The binder covers a surface where the exposed edge of a β-strand runs between a helix bearing two aspartates and a hydrophobic patch built around a tryptophan. This surface belongs to a VRR-NUC domain-containing protein from Bacillota, and the binder is an antibody Fv. All structures and binding outcomes here are computed, and none comes from an experiment.

Target sequence: MRERDVEQYLKKQIKDRGGKSWKWTSPGVRGVPDQILTLPNGLVVFVEVKEENGRLRPDQQRVLDVLDALNQDTYVVYGKEGVDNLICDLEAWGMFDNGAR

Starting design: VH: EVQLQQSGTVLARPGASVKMSCEASGYTSKLSLMHWLKKRPGQGLEWIGTILLYNGATSYNQRFKGKAKLTAVTSTSTAYMELSSLTNEDSAVYYCTRNGYKDPRSINLKYWGQGTTLTVSS VL: DIQMTQTTSSLSASLGDRVTISCRASQDISKSLTWYQQKPDGTVKLLIYYADTLQSGVPSRFSGSGSGTDYSLTISNLEQEDVANYFCQQSRSSTLTFGGGTKLEIK

Computed backbone of the complex, before any changes:
């Protein structure tokens, strides 16, 4: 599964559960996470999407570290199974419950 | 900046229970996982368990089920560990740690508390 | 549980040396291995995760390698501040386990 396919799979899984996954681009800053998730419970999660055998680049790692140090929820997913695991975690933690919208 | 502040040294008798704390500085993300570790002299670290600060969900090392109980108070970003039925084997330094960004291929324990020393003596 | 073994418990080297610290798992851990540095004052710093990914802010003279059951931490151009205990951790299984550590001293 190519990285773009993994990204589309994530978008569908989030949409099906009442959230939205937004493609994030940041002019002048390299390495921002690919997606920002906005979830029904008000949670925002920054997600770096990789194909199954992908690796984080150093600039991506640095941005993830900055977001983490600023107490943002940050997650890396690898392939379709990585998306399934993230969705499973978010469901288990109740992050799709109580959709206010 | 994330900082973890642990409670002070504890002296206890065999058979007692103790409760120690770990406070994350300031604001904490909703997906923050706090891990507890045990360090005895001459041994490697042992993982005790993990708690999700947001809702108190726990995962325990089977070896510590019944010995350790993890709780959290989300409003103060504080995790607690209670150790029960203390023996000499529970004398150790106990650490709390928080992961960095979540990467499922390798857990990275980025932030560490200073440790809490527990001495159990008759 | 997956056993993590660091057979060298202490290591002496000179400033500027290149040292290698080894860690072995009892079964394949698929590079789910992290290296830590614990200074004499007790503070712990993450160095490398996923076997060879250098943590931000860690000097490039630290590097990791390995796969399967055998992993190594290499410190090039050894400096006085590198006096510490170095230990590994696997996260392949849900039960995290740690190596016993290798204490590095400078002569």
């Amino acid at each position: 599964m190519r990285e773009r396919d993994v990204e589309q799979y994530l978008k569908k899984q989030i949409k099906d559960r009442g959230g939205k996954s937004w493609k994030w681009t940041s002019p002048g800053v390299r390495g921002v996470p690919d997606q920002i998730l906005t979830l029904p419970n008000g949670l925002v999660v920054f997600v770096e999407v990789k194909e199954e055998n992908g690796r984080l680049r150093p600039d991506q790692q640095r941005v993830l570290d900055v977001l983490d140090a600023l107490n943002q929820d940050t997650y890396v997913v690898y392939g379709k199974e990585g998306v399934d695991n993230l969705i499973c975690d978010l469901e288990a933690w109740g992050m799709f419950d109580n959709g206010a919208r | 900046e994330v900082q973890l502040q642990q409670s002070g040294t504890v002296l206890a008798r065999p058979g007692a229970s103790v409760k120690m704390s770990c406070e994350a500085s300031g604001y904490t993300s909703k997906l923050s996982l706090m891990h507890w570790l045990k360090k005895r002299p001459g041994q490697g670290l042992e993982w005790i368990g993990t708690i999700l600060l947001y809702n108190g969900a726990t995962s325990y090392n089977q070896r510590f089920k019944g010995k350790a109980k993890l709780t959290a108070v989300t409003s103060t970003s504080t995790a607690y560990m209670e150790l029960s039925s203390l023996t000499n084997e529970d004398s150790a330094v106990y650490y709390c740690t928080r992961n960095g960004y979540k990467d499922p291929r390798s857990i990275n324990l980025k932030y560490w508390g200073q440790g809490t020393t527990l001495t159990v003596s008759s | 549980d997956i056993q993590m073994t660091q057979t060298t418990s202490s290591l002496s080297a000179s400033l500027g040396d290149r040292v290698t610290i080894s860690c072995r798992a009892s079964q394949d851990i698929s590079k789910s291995l992290t290296w830590y540095q614990q200074k004499p004052d007790g503070t712990v710093k993450l160095l490398i995760y996923y076997a060879d990914t250098l943590q931000s802010g860690v000097p490039s003279r630290f590097s990791g390698s390995g796969s399967g059951t055998d992993y190594s931490l290499t410190i090039s151009n050894l400096e006085q501040e590198d006096v510490a205990n170095y230990f590994c951790q696997q996260s392949r299984s849900s039960t995290l386990t740690f190596g016993g550590g290798t204490k590095l001293e400078i002569k």

Numbering is sequential along each chain. Binder residues carry the label VH or VL, and unlabelled residues belong to the target. The starting Fv is the first working design.

## Candidate 1

Proline goes in place of VH Ser29, arginine in place of VH Tyr101 and leucine in place of VH Lys102. The serine hydrogen-bonds to Asp73, and the tyrosine lies against Leu56, Leu64, Asp65 and Val76. The lysine's backbone pairs with the target strand at Thr74 and Val76.

Predicted affinity falls sharply. The arginine forms salt bridges with Asp65 and Asp68, but the binder shifts, the strand pairing disappears and VH Arg98 loses its bridge to Asp68. These losses probably outweigh the new bridges.

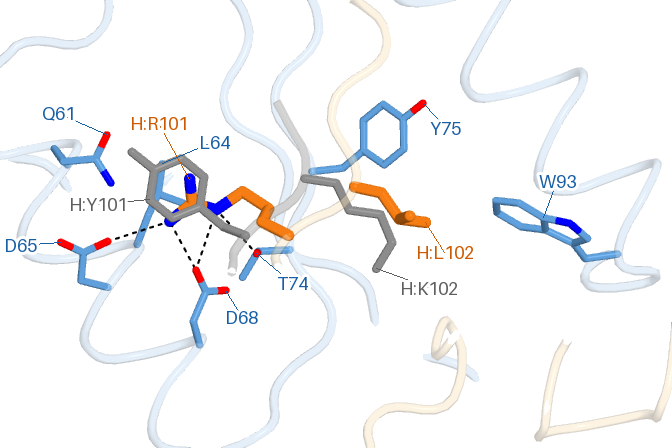
Arginine at VH 101 and leucine at VH 102 near Asp65, Asp68 and Tyr75, with old side chains gray, new ones orange and target residues blue. Each close-up shows one of several predicted models, with close polar atoms joined by dashes; some don't hold up in repeat predictions, and the text doesn't count them.

## Candidate 2

This candidate has proline in place of VH Leu52, which rests on Trp93, and aspartate in place of VH Tyr101, which covers Leu64 and its neighbours.

Predicted affinity falls steeply, and no reliable binding arrangement emerges. Repulsion from the acidic helix is plausible, as is distortion of CDR-H2 by proline.

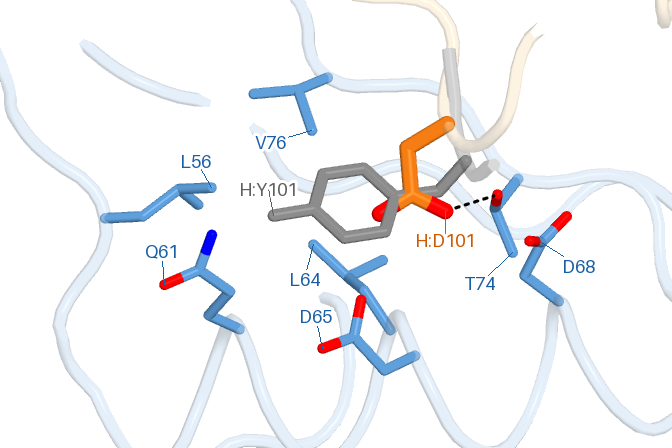
Aspartate in place of VH Tyr101, with Leu64, Asp65 and Asp68.

## Candidate 3

Proline in place of VH Ser29 and leucine in place of VH Lys102 now appear on their own. The serine touches Asn71 and Asp73, and the lysine leans on Tyr75.

Predicted affinity rises, and this becomes the working design. The proline gives up the Asp73 hydrogen bond and sits against Asn71 and Gln72. The leucine preserves the strand pairing and may offer Tyr75 a better nonpolar partner.

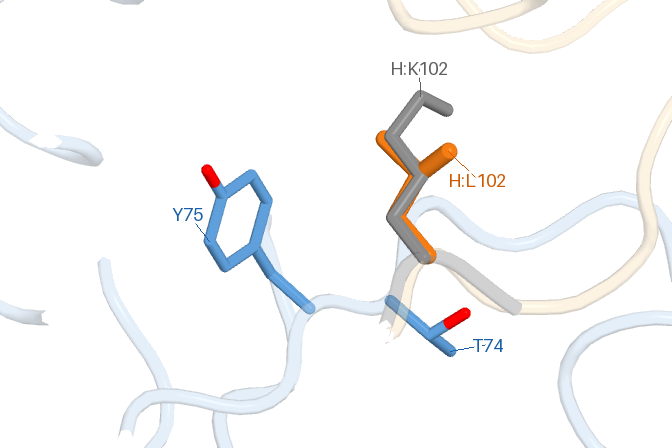
Leucine in place of VH Lys102, beside Thr74 and Tyr75.

## Candidate 4

Glycine goes in place of VH Leu31, which nestles among Leu43, Val45, Asp73, Trp93 and Met95. Glutamate goes in place of VH Asp103, which touches Val76 and hydrogen-bonds to Tyr78.

The result is a large fall in predicted affinity. Glutamate holds Tyr78 but leaves Val76, while glycine keeps only a backbone bond to Asp73. Uncovering the hydrophobic patch is the likelier cause.

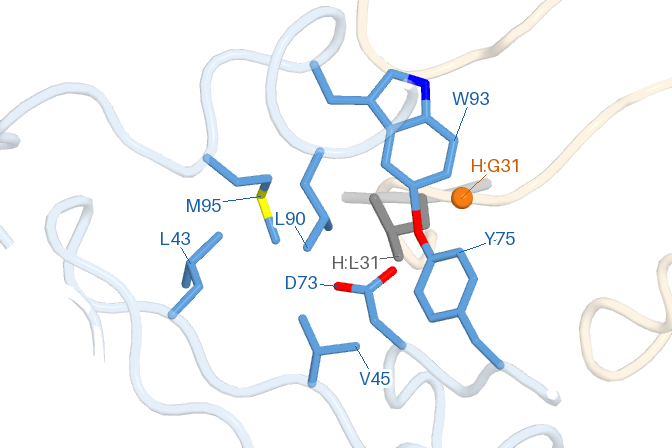
Glycine in place of VH Leu31, with Leu43, Val45, Trp93 and Met95.

## Candidate 5

The replacements are leucine in place of VH Asn55, which grazes Trp93, and glutamate in place of VH Tyr101, which lies against Leu64 and Asp65.

Predicted affinity falls far, and the complex cannot be modelled with confidence. As in candidate 2, an acid facing the helix's aspartates is a reasonable suspect.

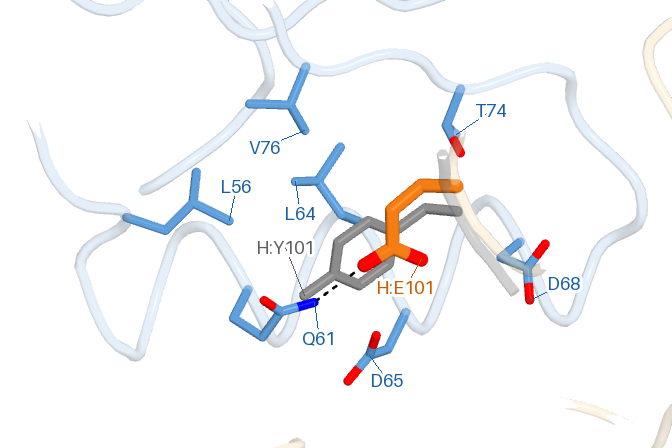
Glutamate in place of VH Tyr101, with Leu64, Asp65 and Asp68.

## Candidate 6

Serine returns in place of VH Pro29, which touches Asn71 and Gln72. Alanine goes in place of VH Lys30, which contacts Leu43 and bonds through its backbone to Asp73.

Predicted affinity is about unchanged, so the working design stays. Serine regains its bond to Asp73, and alanine retains both of the lysine's contacts, suggesting that the long side chain is dispensable. The result also hints that VH Leu102 matters more than the proline in candidate 3.

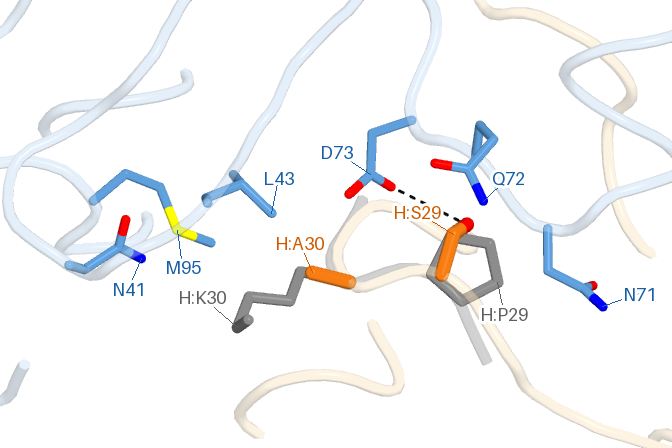
Serine at VH 29 and alanine at VH 30, near Leu43, Asn71 and Asp73.

## Candidate 7

Methionine goes in place of VH Leu31 on the hydrophobic patch, serine in place of VH Arg98, the partner of Asp68, and arginine in place of VH Tyr101 beside Leu64.

Predicted affinity falls heavily. Methionine stays on the patch and the new arginine bridges both helix aspartates, but serine makes no lasting contact. The binder shifts and VH Leu102 loses its strand pairing, which probably contributes.

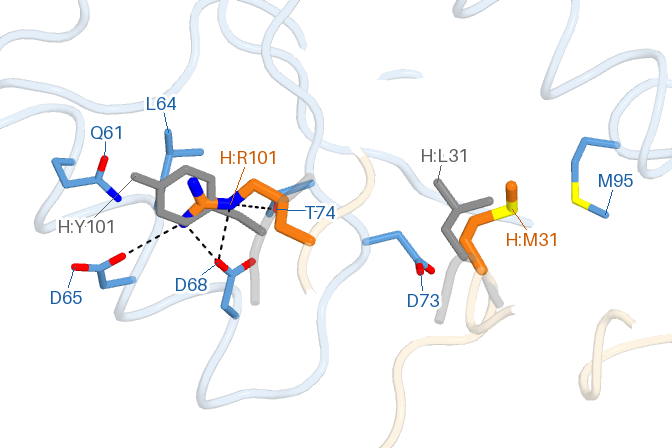
Arginine at VH 101 and methionine at VH 31, with Asp65, Asp68, Asp73 and Met95.

## Candidate 8

Here glutamine stands in place of VH Tyr101, a neighbour of Leu56 and Leu64, and leucine in place of VH Asp103, which hydrogen-bonds to Tyr78.

A steep fall in predicted affinity follows, with no dependable model of the complex. Losing the aromatic ring or the hydrogen bond could be responsible, but the two cannot be separated.

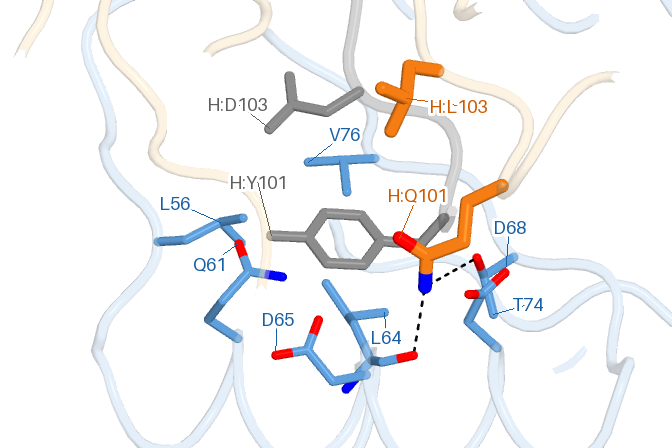
Glutamine at VH 101 and leucine at VH 103, with Leu56, Leu64 and Val76.

## Candidate 9

Arginine goes in place of VH Leu31, which touches Leu43 and Trp93, and glutamate in place of VH Tyr101, which touches Leu64 and Asp65.

Predicted affinity falls sharply, and the binder's placement is uncertain. Both replacements look unsuitable, since one brings charge to a nonpolar patch and the other brings an acid to other acids.

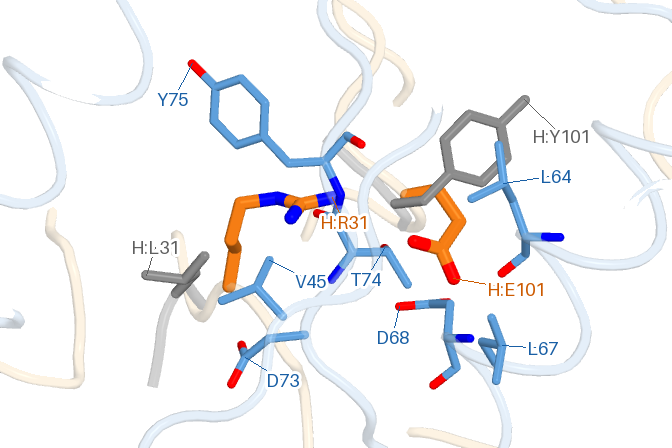
Arginine at VH 31 and glutamate at VH 101, overlaid on the working design's pose near Val45, Leu64, Asp68 and Asp73.

## Candidate 10

This candidate carries isoleucine in place of VH Lys30, which contacts Leu43, and arginine in place of VH Tyr101, which spans Leu64 and Val76.

Predicted affinity falls. Isoleucine adds contact with Met95, and arginine bridges Asp65 and Asp68 as VH Arg98 lets go. VH Leu102 loses its backbone bond to Thr74 but keeps the one to Val76, which may explain why the fall is milder than in candidate 7.

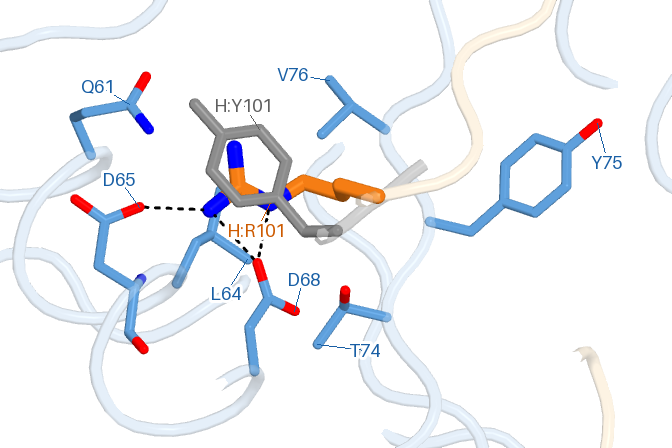
Arginine in place of VH Tyr101, near Asp65, Asp68 and Val76.

## Candidate 11

Serine goes in place of VH Pro29, next to Asn71 and Gln72, and arginine in place of VH Tyr101, next to Leu64 and Val76.

Predicted affinity falls by a wide margin. The arginine again reaches both aspartates, but the VH Arg98 bridge and the strand pairing of VH Leu102 are lost. Because the serine is tolerated in candidate 6, the arginine probably draws this version of CDR-H3 off the strand.

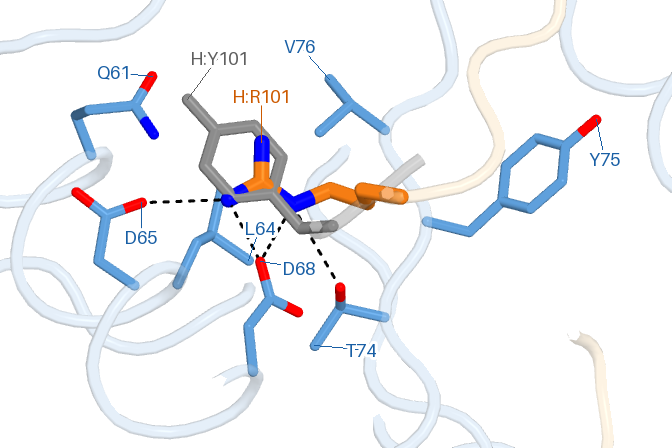
Arginine in place of VH Tyr101, with Asp65, Asp68, Thr74 and Val76.

## Candidate 12

Isoleucine goes in place of VH Leu52, arginine in place of VH Tyr54 and alanine in place of VL Ser56. The old residues contact Trp93, Met95 and Asp65, respectively.

There is a fall in predicted affinity. Both VH positions keep their partners, while alanine gives up the serine's hydrogen bond. The new VH side chains may fit the patch less well, though the contacts do not settle the cause.

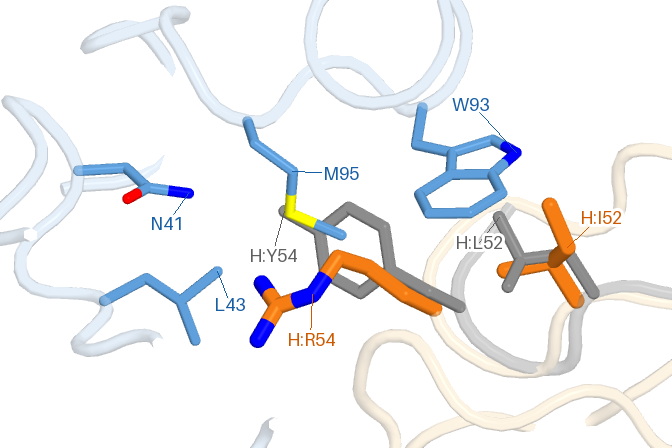
Arginine at VH 54 and isoleucine at VH 52, beside Trp93 and Met95.

## Candidate 13

Valine goes in place of VH Ala57, which has no consistent target contact, and alanine in place of VL Ser56, which hydrogen-bonds to Asp65.

Predicted affinity rises, and both replacements enter the working design. Valine brushes Ala92 and Trp93, the new alanine's backbone bonds to Gln61, and VH Leu102 now reaches Trp93. Fuller burial of the tryptophan may help, although neither replacement is tested alone.

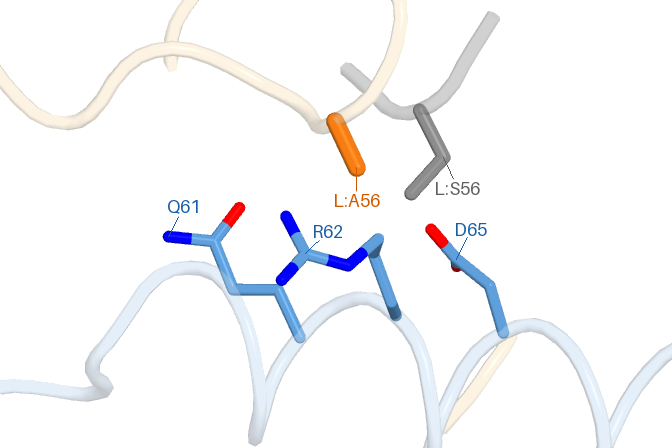
Alanine in place of VL Ser56, near Gln61 and Asp65.

## Candidate 14

Arginine goes in place of VH Asp103, which contacts Val76 and Tyr78, and alanine in place of VL Gln55, which now only skims Gln61 and Asp65.

Predicted affinity falls greatly. Alanine still skims Gln61, and arginine keeps Val76 but loses Tyr78. VH Leu31 also parts from Trp93, and VH Tyr101 from Leu56, so the bulkier, oppositely charged residue may disturb the wider interface.

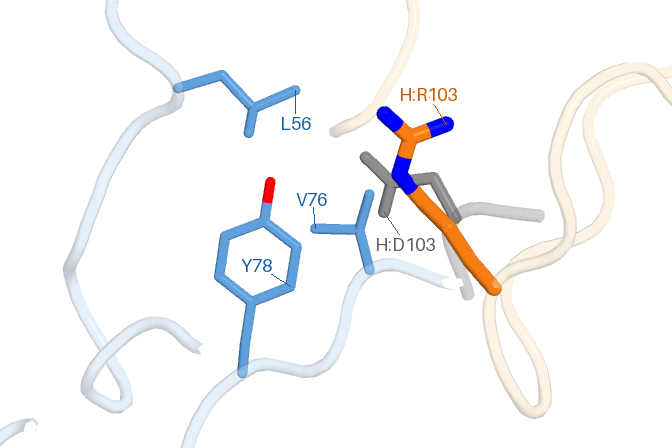
Arginine in place of VH Asp103, with Leu56, Val76 and Tyr78.

## Candidate 15

Arginine goes in place of VH Tyr101, serine in place of VH Pro104 and serine in place of VL Ala56. The tyrosine touches Leu56, Leu64, Asp65 and Val76, the proline rests on Tyr78, and the alanine's backbone bonds to Gln61.

Predicted affinity rises, making this the working design. Arginine bridges Asp65 and Asp68, again as VH Arg98 lets go. VH Ser104 pairs with the backbone of Val76, hydrogen-bonds to Asn85 and the Tyr78 backbone, and touches Val77 and Gly82. VL Arg92 gains a salt bridge to Glu81, while VL Ser56 scarcely reaches Asp65.

Unlike proline, serine has a backbone NH to donate. It plausibly anchors the loop to the strand while the arginine engages the helix, though no candidate isolates its effect.

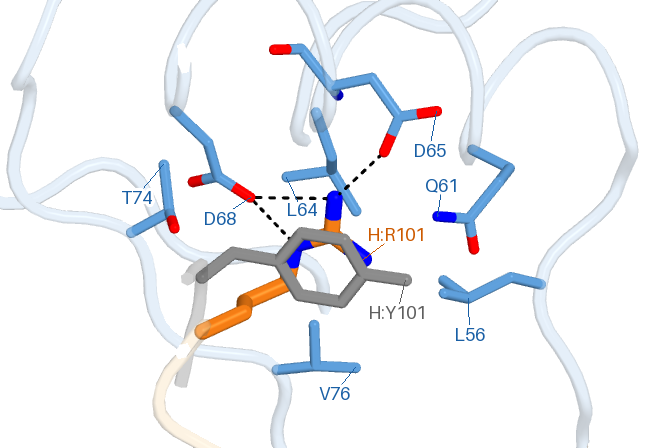
Arginine in place of VH Tyr101, among Leu64, Asp65, Asp68 and Val76.

## The resulting design

Candidate 15 is the best overall, with predicted affinity far above that of the starting design. It carries VH Pro29, VH Val57, VH Arg101, VH Leu102 and VH Ser104, and its VL is back to the original sequence.

Final design: VH: EVQLQQSGTVLARPGASVKMSCEASGYTPKLSLMHWLKKRPGQGLEWIGTILLYNGVTSYNQRFKGKAKLTAVTSTSTAYMELSSLTNEDSAVYYCTRNGRLDSRSINLKYWGQGTTLTVSS VL: DIQMTQTTSSLSASLGDRVTISCRASQDISKSLTWYQQKPDGTVKLLIYYADTLQSGVPSRFSGSGSGTDYSLTISNLEQEDVANYFCQQSRSSTLTFGGGTKLEIK

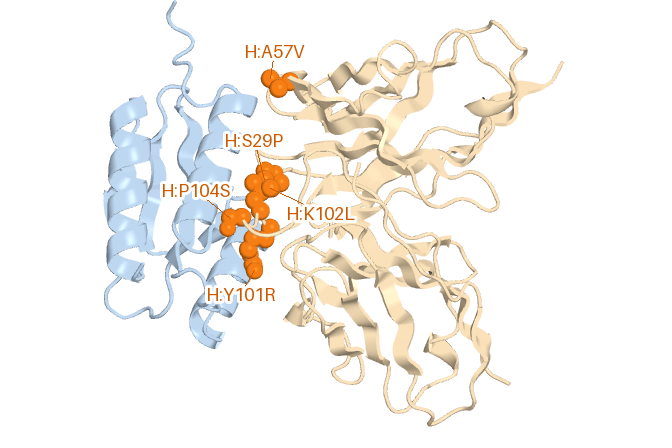
The whole final complex, with the target pale blue, the binder pale orange and side chains that differ from the start as orange spheres.

The predictions favor a CDR-H3 whose backbone pairs with the target strand around Val76, with leucine at VH 102 against Tyr75, aspartate retained at VH 103 and a small hydrogen-bonding residue at VH 104. At VH 101 they favor tyrosine, or arginine when VH Ser104 accompanies it. Around Leu43, Trp93 and Met95 they favor nonpolar cover from VH Leu31, VH Leu52, VH Tyr54 and VH Val57, while VH 29 and VH 30 appear more forgiving.

They disfavor designs with an acid or glutamine at VH 101, glycine or arginine at VH 31, or leucine or arginine at VH 103, although each was tried alongside other replacements. Salt bridges from VH 101 to the acidic helix accompany higher predicted affinity only when the loop also holds firmly to the strand.